Designing a minibinder for a strand edge of RaiA

A proline marks this site, sitting where a loop runs into an exposed strand with a helix alongside. It belongs to the target, the bacterial ribosome-associated translation inhibitor RaiA. All structures and binding outcomes here were computed, and none was measured.

Target sequence: MEIPLQINFRNMEPSAAVEARVREKAKKLEQYVHHLTSCRVVVEAPHRHQRKGNIYHVRIEMGVPRKPELVVSNEREENHAHEDVYIAIRDAFATAERQLRNYSEKMEGKTNRRLPPDPGS

Starting binder, 64 residues: MRIEFSGELENGTLTVEAVFRDEEGNRKSISVRRAEVTTLEEVVEVLRIFLEEALRLLEEELAQ

Computed backbone of the complex, before any changes:
């Protein structure tokens, strides 16, 4: 199913391999929502002025109908896990999946606005 | 665990964010963002939605 996926790379060269992995993970998000209106993923390589290693930051912005845009991000400053961009992507999408599942389950209570049925039908 | 909340309303866009930092240095954040927020009622609705999601993420962090 088609989702409007936008992938931005910051402080790094675009990578087809990273892009493919992001597209794969984003496709799985569709399993948890009926109508994701947008998805923007920002993959940012660390700058050297950070206090710890080379930690990748992954930010996922998700549009859900009739609700505020949901944004999650993960970073890991110890054990160097997010020095691997693919692990950073995996972890950020794991968080997004968990939050989105619950977020979308409450987006519609069947009929929140109810007009009386027309008895003359 | 350190829990930081922040919010910004600029040019009608309301962003509210929670950052959770454990003692191992791991950070996770979650925020919600809505454009064209002009009334107090709208601000309250966004805050209510935000808190529900932030608490859900917090529960996950405390379970680990």
């Amino acid at each position: 199913m088609e989702i409007p996926l936008q992938i931005n790379f910051r402080n790094m060269e675009p990578s087809a391999a990273v892009e493919a992995r992001v597209r794969e993970k984003a496709k799985k998000l569709e399993q948890y929502v009926h109508h994701l209106t947008s998805c923007r993923v920002v993959v940012e390589a660390p700058h050297r002025h950070q206090r710890k290693g080379n930690i990748y930051h992954v930010r996922i912005e998700m549009g859900v109908p009739r609700k505020p845009e949901l944004v999650v991000s993960n970073e890991r400053e110890e054990n160097h896990a997010h020095e691997d961009v693919y692990i950073a992507i995996r972890d950020a999408f794991a968080t997004a999946e968990r939050q989105l599942r619950n977020y979308s389950e409450k987006m519609e209570g069947k009929t929140n606005r109810r007009l009386p049925p027309d008895p003359g039908s | 665990m350190r829990i930081e909340f922040s919010g910004e309303l600029e040019n009608g866009t309301l962003t509210v964010e929670a950052v959770f930092r454990d003692e191992e240095g791991n950070r996770k954040s979650i925020s919600v963002r809505r454009a064209e927020v002009t009334t107090l009622e709208e601000v309250v609705e966004v805050l209510r939605i935000f808190l529900e999601e932030a608490l859900r993420l917090l529960e996950e962090e405390l379970a680990q």

In the starting model, the binder's third strand paired with the target strand running from E69 to E75. The binder's V32, R34, V46 and I49 gathered around the proline, P68, while its helix reached across to the target's R98, N102, Y103 and K106. Each mutant was made from the best design so far, the template, and compared with it. Substitutions always refer to the binder.

R33Q came out far behind in the prediction. On the binder's pairing strand, R33 had made a backbone hydrogen bond to the target's E69 and salt bridges to E61 and E69, although it lay close to the target's like-charged R59. With glutamine, no reliable complex could be modelled. Glutamine cannot form those salt bridges, but without a structure the cause remained uncertain.

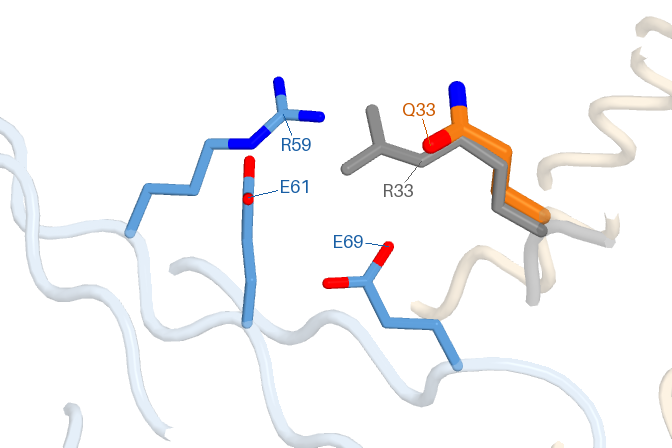
R33Q overlaid on the template's pose near target R59, E61 and E69, with the old side chain gray, the new one orange and target residues blue. In every panel, a dashed line is a polar contact in that particular model; only those that persist from model to model count as bonds in the text.

E24S+E60D was predicted to be beneficial and became the template. In the binder's loop, S24 only brushed the target's E77 and E78, much as E24 had brushed E78. On the helix, the shorter D60 kept the packing and salt bridge with the target's R98. Elsewhere, the binder's N26 gained a hydrogen bond to the backbone of E77, and its R27 lost a salt bridge to E75. Removing a negative charge beside an acidic loop may have helped, but neither substitution was tested alone.

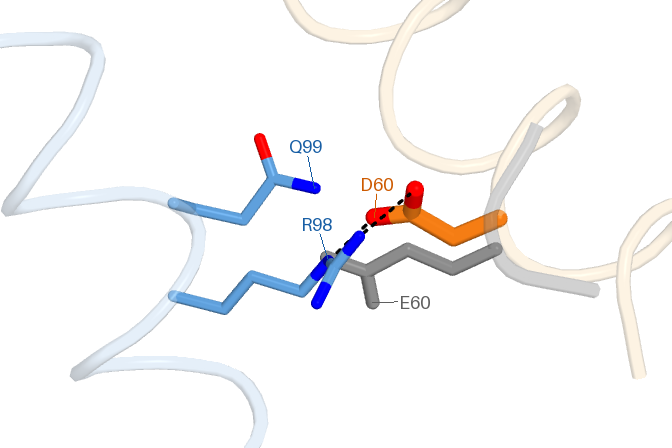
E60D with target R98 and Q99.

N26Q+V32I was predicted to bind much more weakly. Both positions lie on the pairing strand. The longer Q26 rested against the target's R76 and gave up the hydrogen bond to the E77 backbone. I32 still touched P68 and now reached L70 and Y103, and the binder's R27 regained its salt bridge to E75. The lost hydrogen bond or crowding by the extra methyl group could have outweighed those gains.

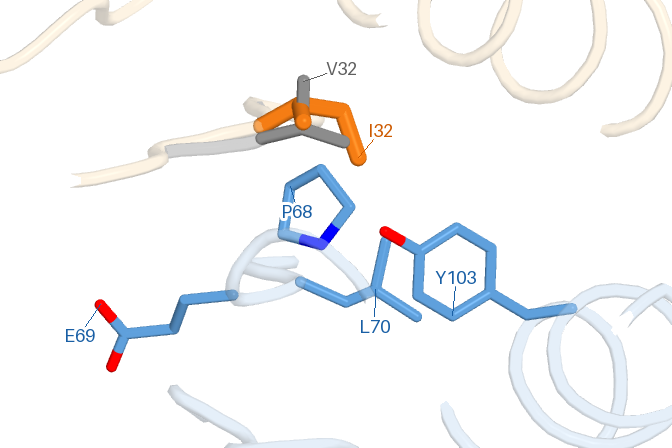
V32I with target P68, E69, L70 and Y103, the old binder overlaid on the new pose.

L57H was far less likely to bind, by the model. L57, on the binder's helix, had only grazed the target's T95 and Q99, and histidine was just as loosely engaged with R98 and Q99. The clearer change was on the binder's strand, where I30 lost its packing against the target's L70 and V72. A rigid, polar ring probably disturbed that nearby hydrophobic cluster.

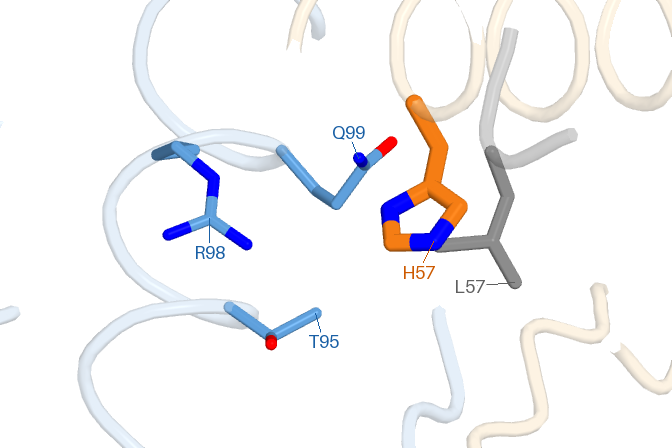
L57H with target T95, R98 and Q99.

K28E+I49V came out behind in the prediction. On the strand, K28 had lain against the target's N74, whereas E28 formed a salt bridge with R98. On the helix, the smaller V49 still touched P68 and Y103. The binder shifted, gaining a salt bridge from its E17 to the target's R76 and a hydrogen bond from S29 to Q99. However, its N26 lost the bond to E77, and its R27 lost backbone pairing with E75. The new charge pairs apparently did not make up for fraying that end of the sheet.

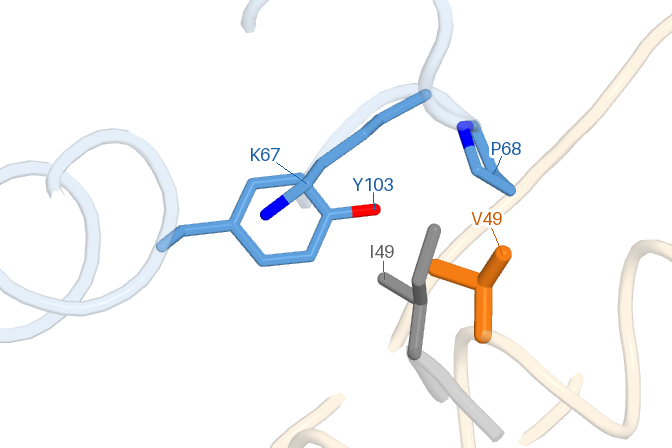
I49V with target K67, P68 and Y103.

L57Q was predicted to be strongly deleterious. Glutamine made only glancing contact with the target's Q99, and again the binder moved. Its S29 found a hydrogen bond to Q99 and its R33 settled against V71, but the backbone bonds from binder R27 to target E75 and from S29 to S73 disappeared, as did the bond from N26 to E77. Together with the histidine result, this suggested that position 57 needed a nonpolar side chain to keep the binder seated.

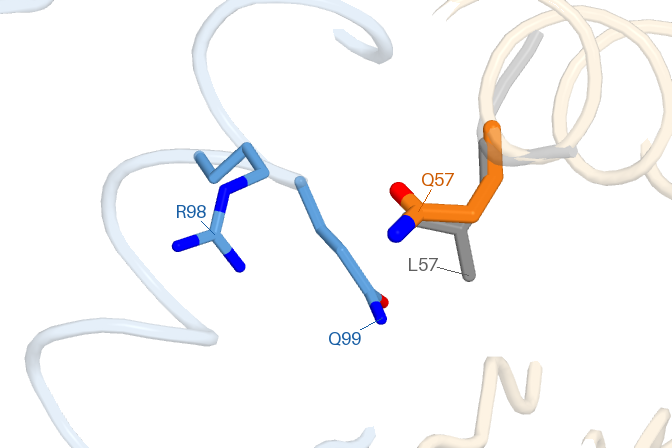
L57Q with target R98 and Q99, the old binder overlaid on the new pose.

R33N was expected to enhance affinity and was carried into the template. Asparagine gave up the salt bridges to the target's E61 and E69, but kept the backbone pairing and packing with E69 and added another hydrogen bond to it. The binder's R27 also recovered its salt bridge to E75. A positive charge at 33 was therefore dispensable, so charge loss alone was a poor explanation for R33Q. The shorter amide may simply have fitted E69 better, although the two were tried on different templates.

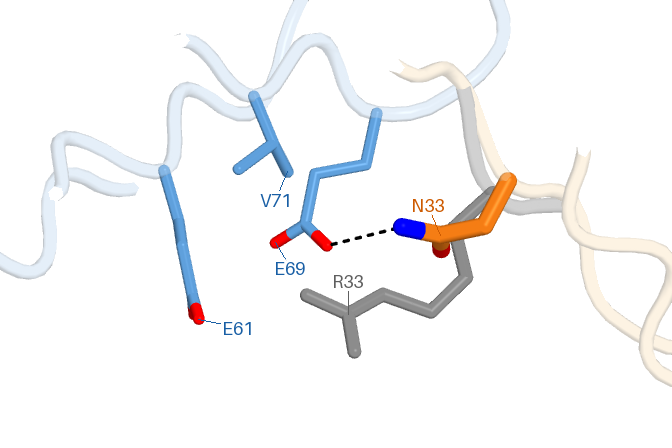
R33N with target E61, E69 and V71.

I30F+R34Q fell far behind in the prediction. On the binder's strand, I30 had nestled among the target's L70, V72 and Q99, while R34 had leaned on P68 and hydrogen-bonded to the backbone of R66. The mutant yielded no trustworthy pose. Phenylalanine may have been too bulky, or glutamine too short to replace arginine, and the pair could not distinguish these possibilities.

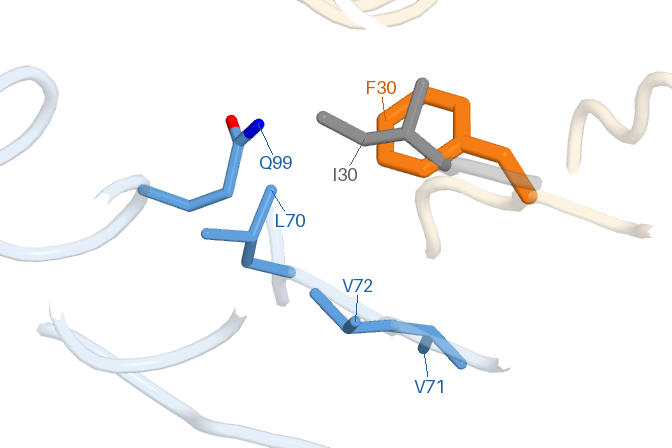
I30F with target L70, V71, V72 and Q99.

N33D+R56Q was much less likely to bind, by the model. In the template, N33 had hydrogen-bonded to the target's E69, and R56 on the helix had rested against N102. The mutant could not be placed with confidence. Aspartate resembles asparagine in shape but would bring a negative charge up against E69, so repulsion was plausible, though losing R56 may also have contributed.

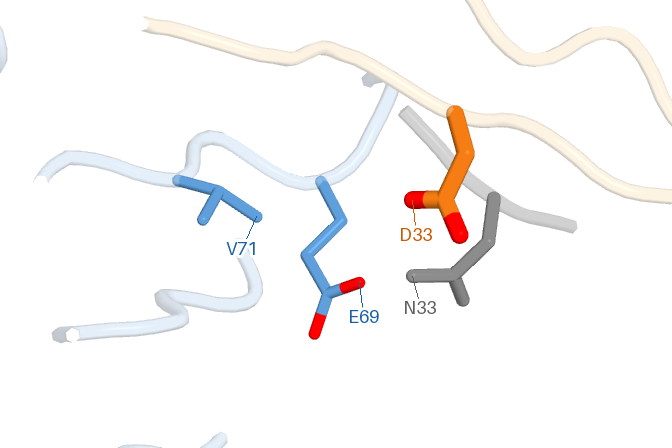
N33D with target E69 and V71.

N33H was predicted to bind more weakly. Histidine preserved the hydrogen bonds to the target's E69, including the backbone pairing, but packed against V71 instead of E69. The binder's E53 also gained a hydrogen bond to Q99. These contacts did not clearly explain the decline, though it agreed with a preference for a compact, neutral side chain at 33.

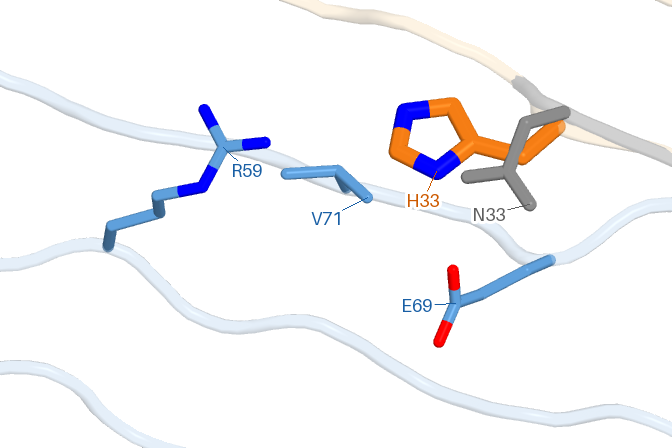
N33H with target R59, E69 and V71, the old binder overlaid on the new pose.

S29T+L57M came out ahead in the prediction and became the new template. T29 retained serine's backbone and side-chain hydrogen bonds to the target's S73, and its branched shape generally suits a strand. M57 packed against the target's Q99, which leucine had only skimmed, plausibly because methionine is longer and more flexible while still nonpolar. Further along, the binder's S24 settled against the target's E78, and its N26 gained hydrogen bonds to that residue's backbone and side chain. The credit belonged to the pair.

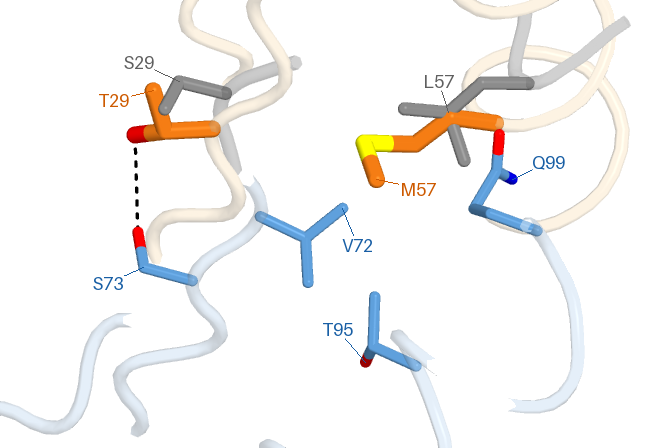
S29T+L57M with target V72, S73, T95 and Q99.

R27D+K28Y was expected to reduce affinity sharply. The binder's R27 had held the target's E75 through backbone pairing and a salt bridge, and K28 had lain along N74. No convincing complex emerged. Aspartate would turn the attraction to E75 into repulsion, and tyrosine might not fit where the slender lysine had, so either could have unseated the strand.

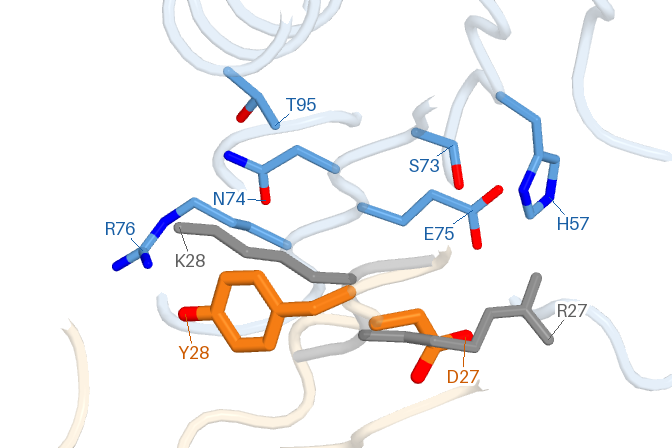
R27D+K28Y overlaid on the template's pose near target H57, S73, N74, E75, R76 and T95.

S24K was predicted to be neutral, and the template kept its serine. Lysine maintained the loop's contact with the target's E78 and added a salt bridge, while the binder's I30 lost its packing against V72. An exposed salt bridge at the rim often contributes little, and any gain here may have been cancelled by that loss.

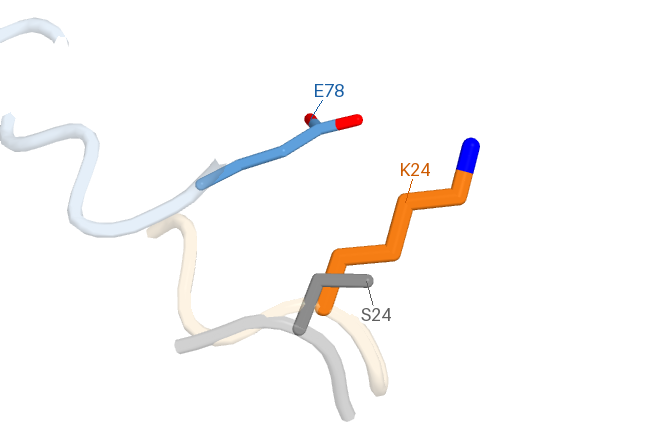
S24K with target E78.

K28Y+D60E was predicted to be severely deleterious. K28 had packed against the target's N74, and D60 had formed a salt bridge with R98, but the mutant had no dependable pose. Glutamate at 60 had made the same salt bridge in the starting design, and K28Y had now appeared twice in mutants that could not be placed. Suspicion therefore fell on the tyrosine, although it was never tested alone.

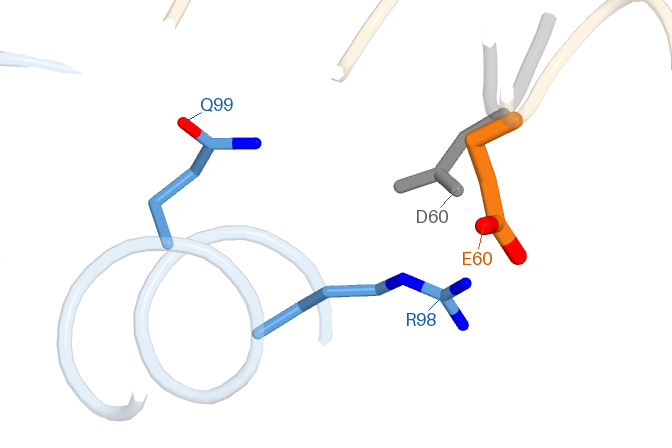
D60E overlaid on the template's pose near target R98 and Q99.

G25Q+R34I was predicted to bind far more weakly. These positions lie at opposite ends of the binder's pairing strand. G25 had hardly touched the target's E75 and E77, whereas R34 had engaged P68 and the backbone of R66. The modelling again left the binder's position unresolved. Glycine may have been needed for the turn into the strand, and isoleucine has no side-chain hydrogen bond to offer R66.

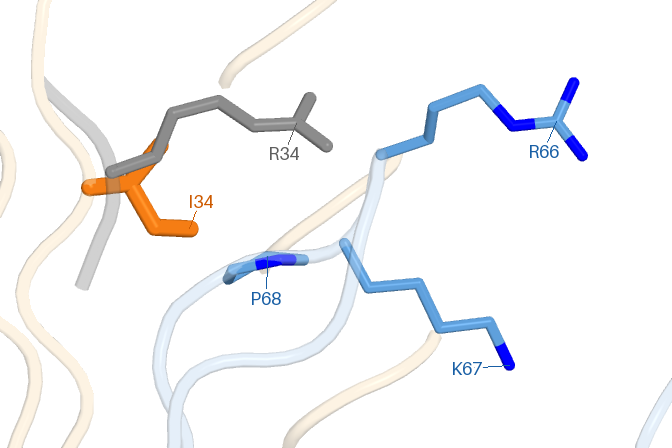
R34I overlaid on the template's pose near target R66, K67 and P68.

S31Y+I49S ended up far behind in the prediction. S31 had paired through its backbone with the target's V71 in mid-strand, and I49 on the helix had covered P68 and Y103. No credible complex was found. Serine at 49 would strip away that hydrophobic cover, and a large ring at 31 might obstruct the pairing, but their effects could not be separated.

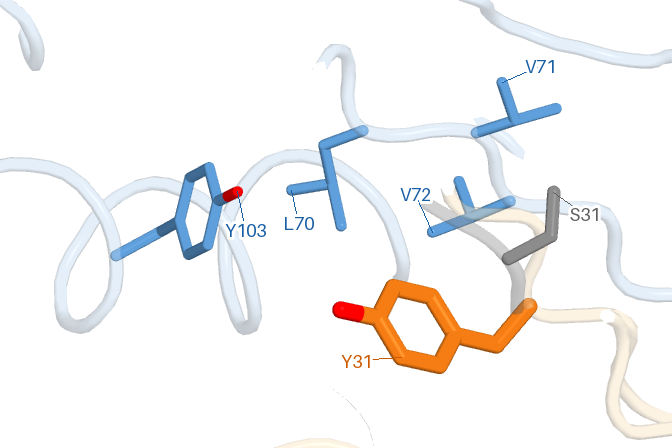
S31Y overlaid on the template's pose near target L70, V71, V72 and Y103.

The best design was the S29T+L57M mutant, carrying E24S+S29T+R33N+L57M+E60D relative to the start. It came out far ahead of the starting binder in the prediction, with a confidently modelled interface.

Final binder: MRIEFSGELENGTLTVEAVFRDESGNRKTISVNRAEVTTLEEVVEVLRIFLEEALRMLEDELAQ

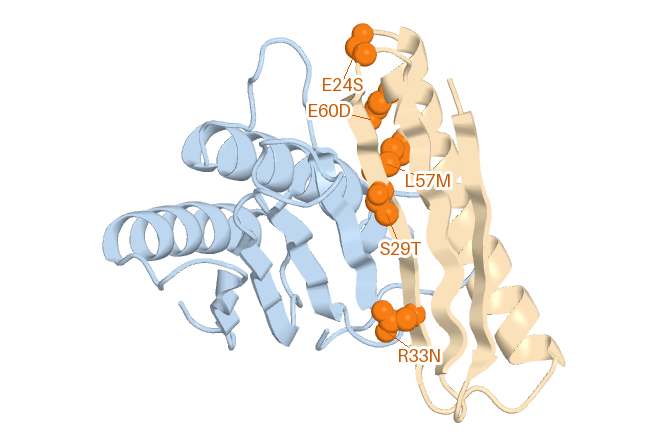
The whole final complex, with the target pale blue, the binder pale orange and side chains that differ from the start as orange spheres.

For this target, the predictions favored an intact strand pairing, with binder positions 27, 29, 31 and 33 facing the target's E75, S73, V71 and E69. The preferred side chains were arginine at 27, small hydroxyl-bearing residues at 29 and 31, and a short neutral amide at 33. At the strand's ends, binder N26 hydrogen-bonded to the target's E77 and E78, and binder R34 to the backbone of R66. The best model used aliphatic residues at 30, 32 and 49 to cover the target's P68, L70, V72 and Y103, a flexible nonpolar residue at 57 against Q99, and an acid at 60 opposite R98.

The predictions argued against polar residues at binder position 57 and against glutamine or histidine at 33. On the less certain evidence of paired substitutions, they also disfavored aromatic rings at 28, 30 and 31, acids facing the target's E69 or E75, shrinking I49, and replacing G25, N26 or R34. New salt bridges did not by themselves improve predicted binding, and the favored designs kept both the strand pairing and its neighboring hydrophobic packing in place.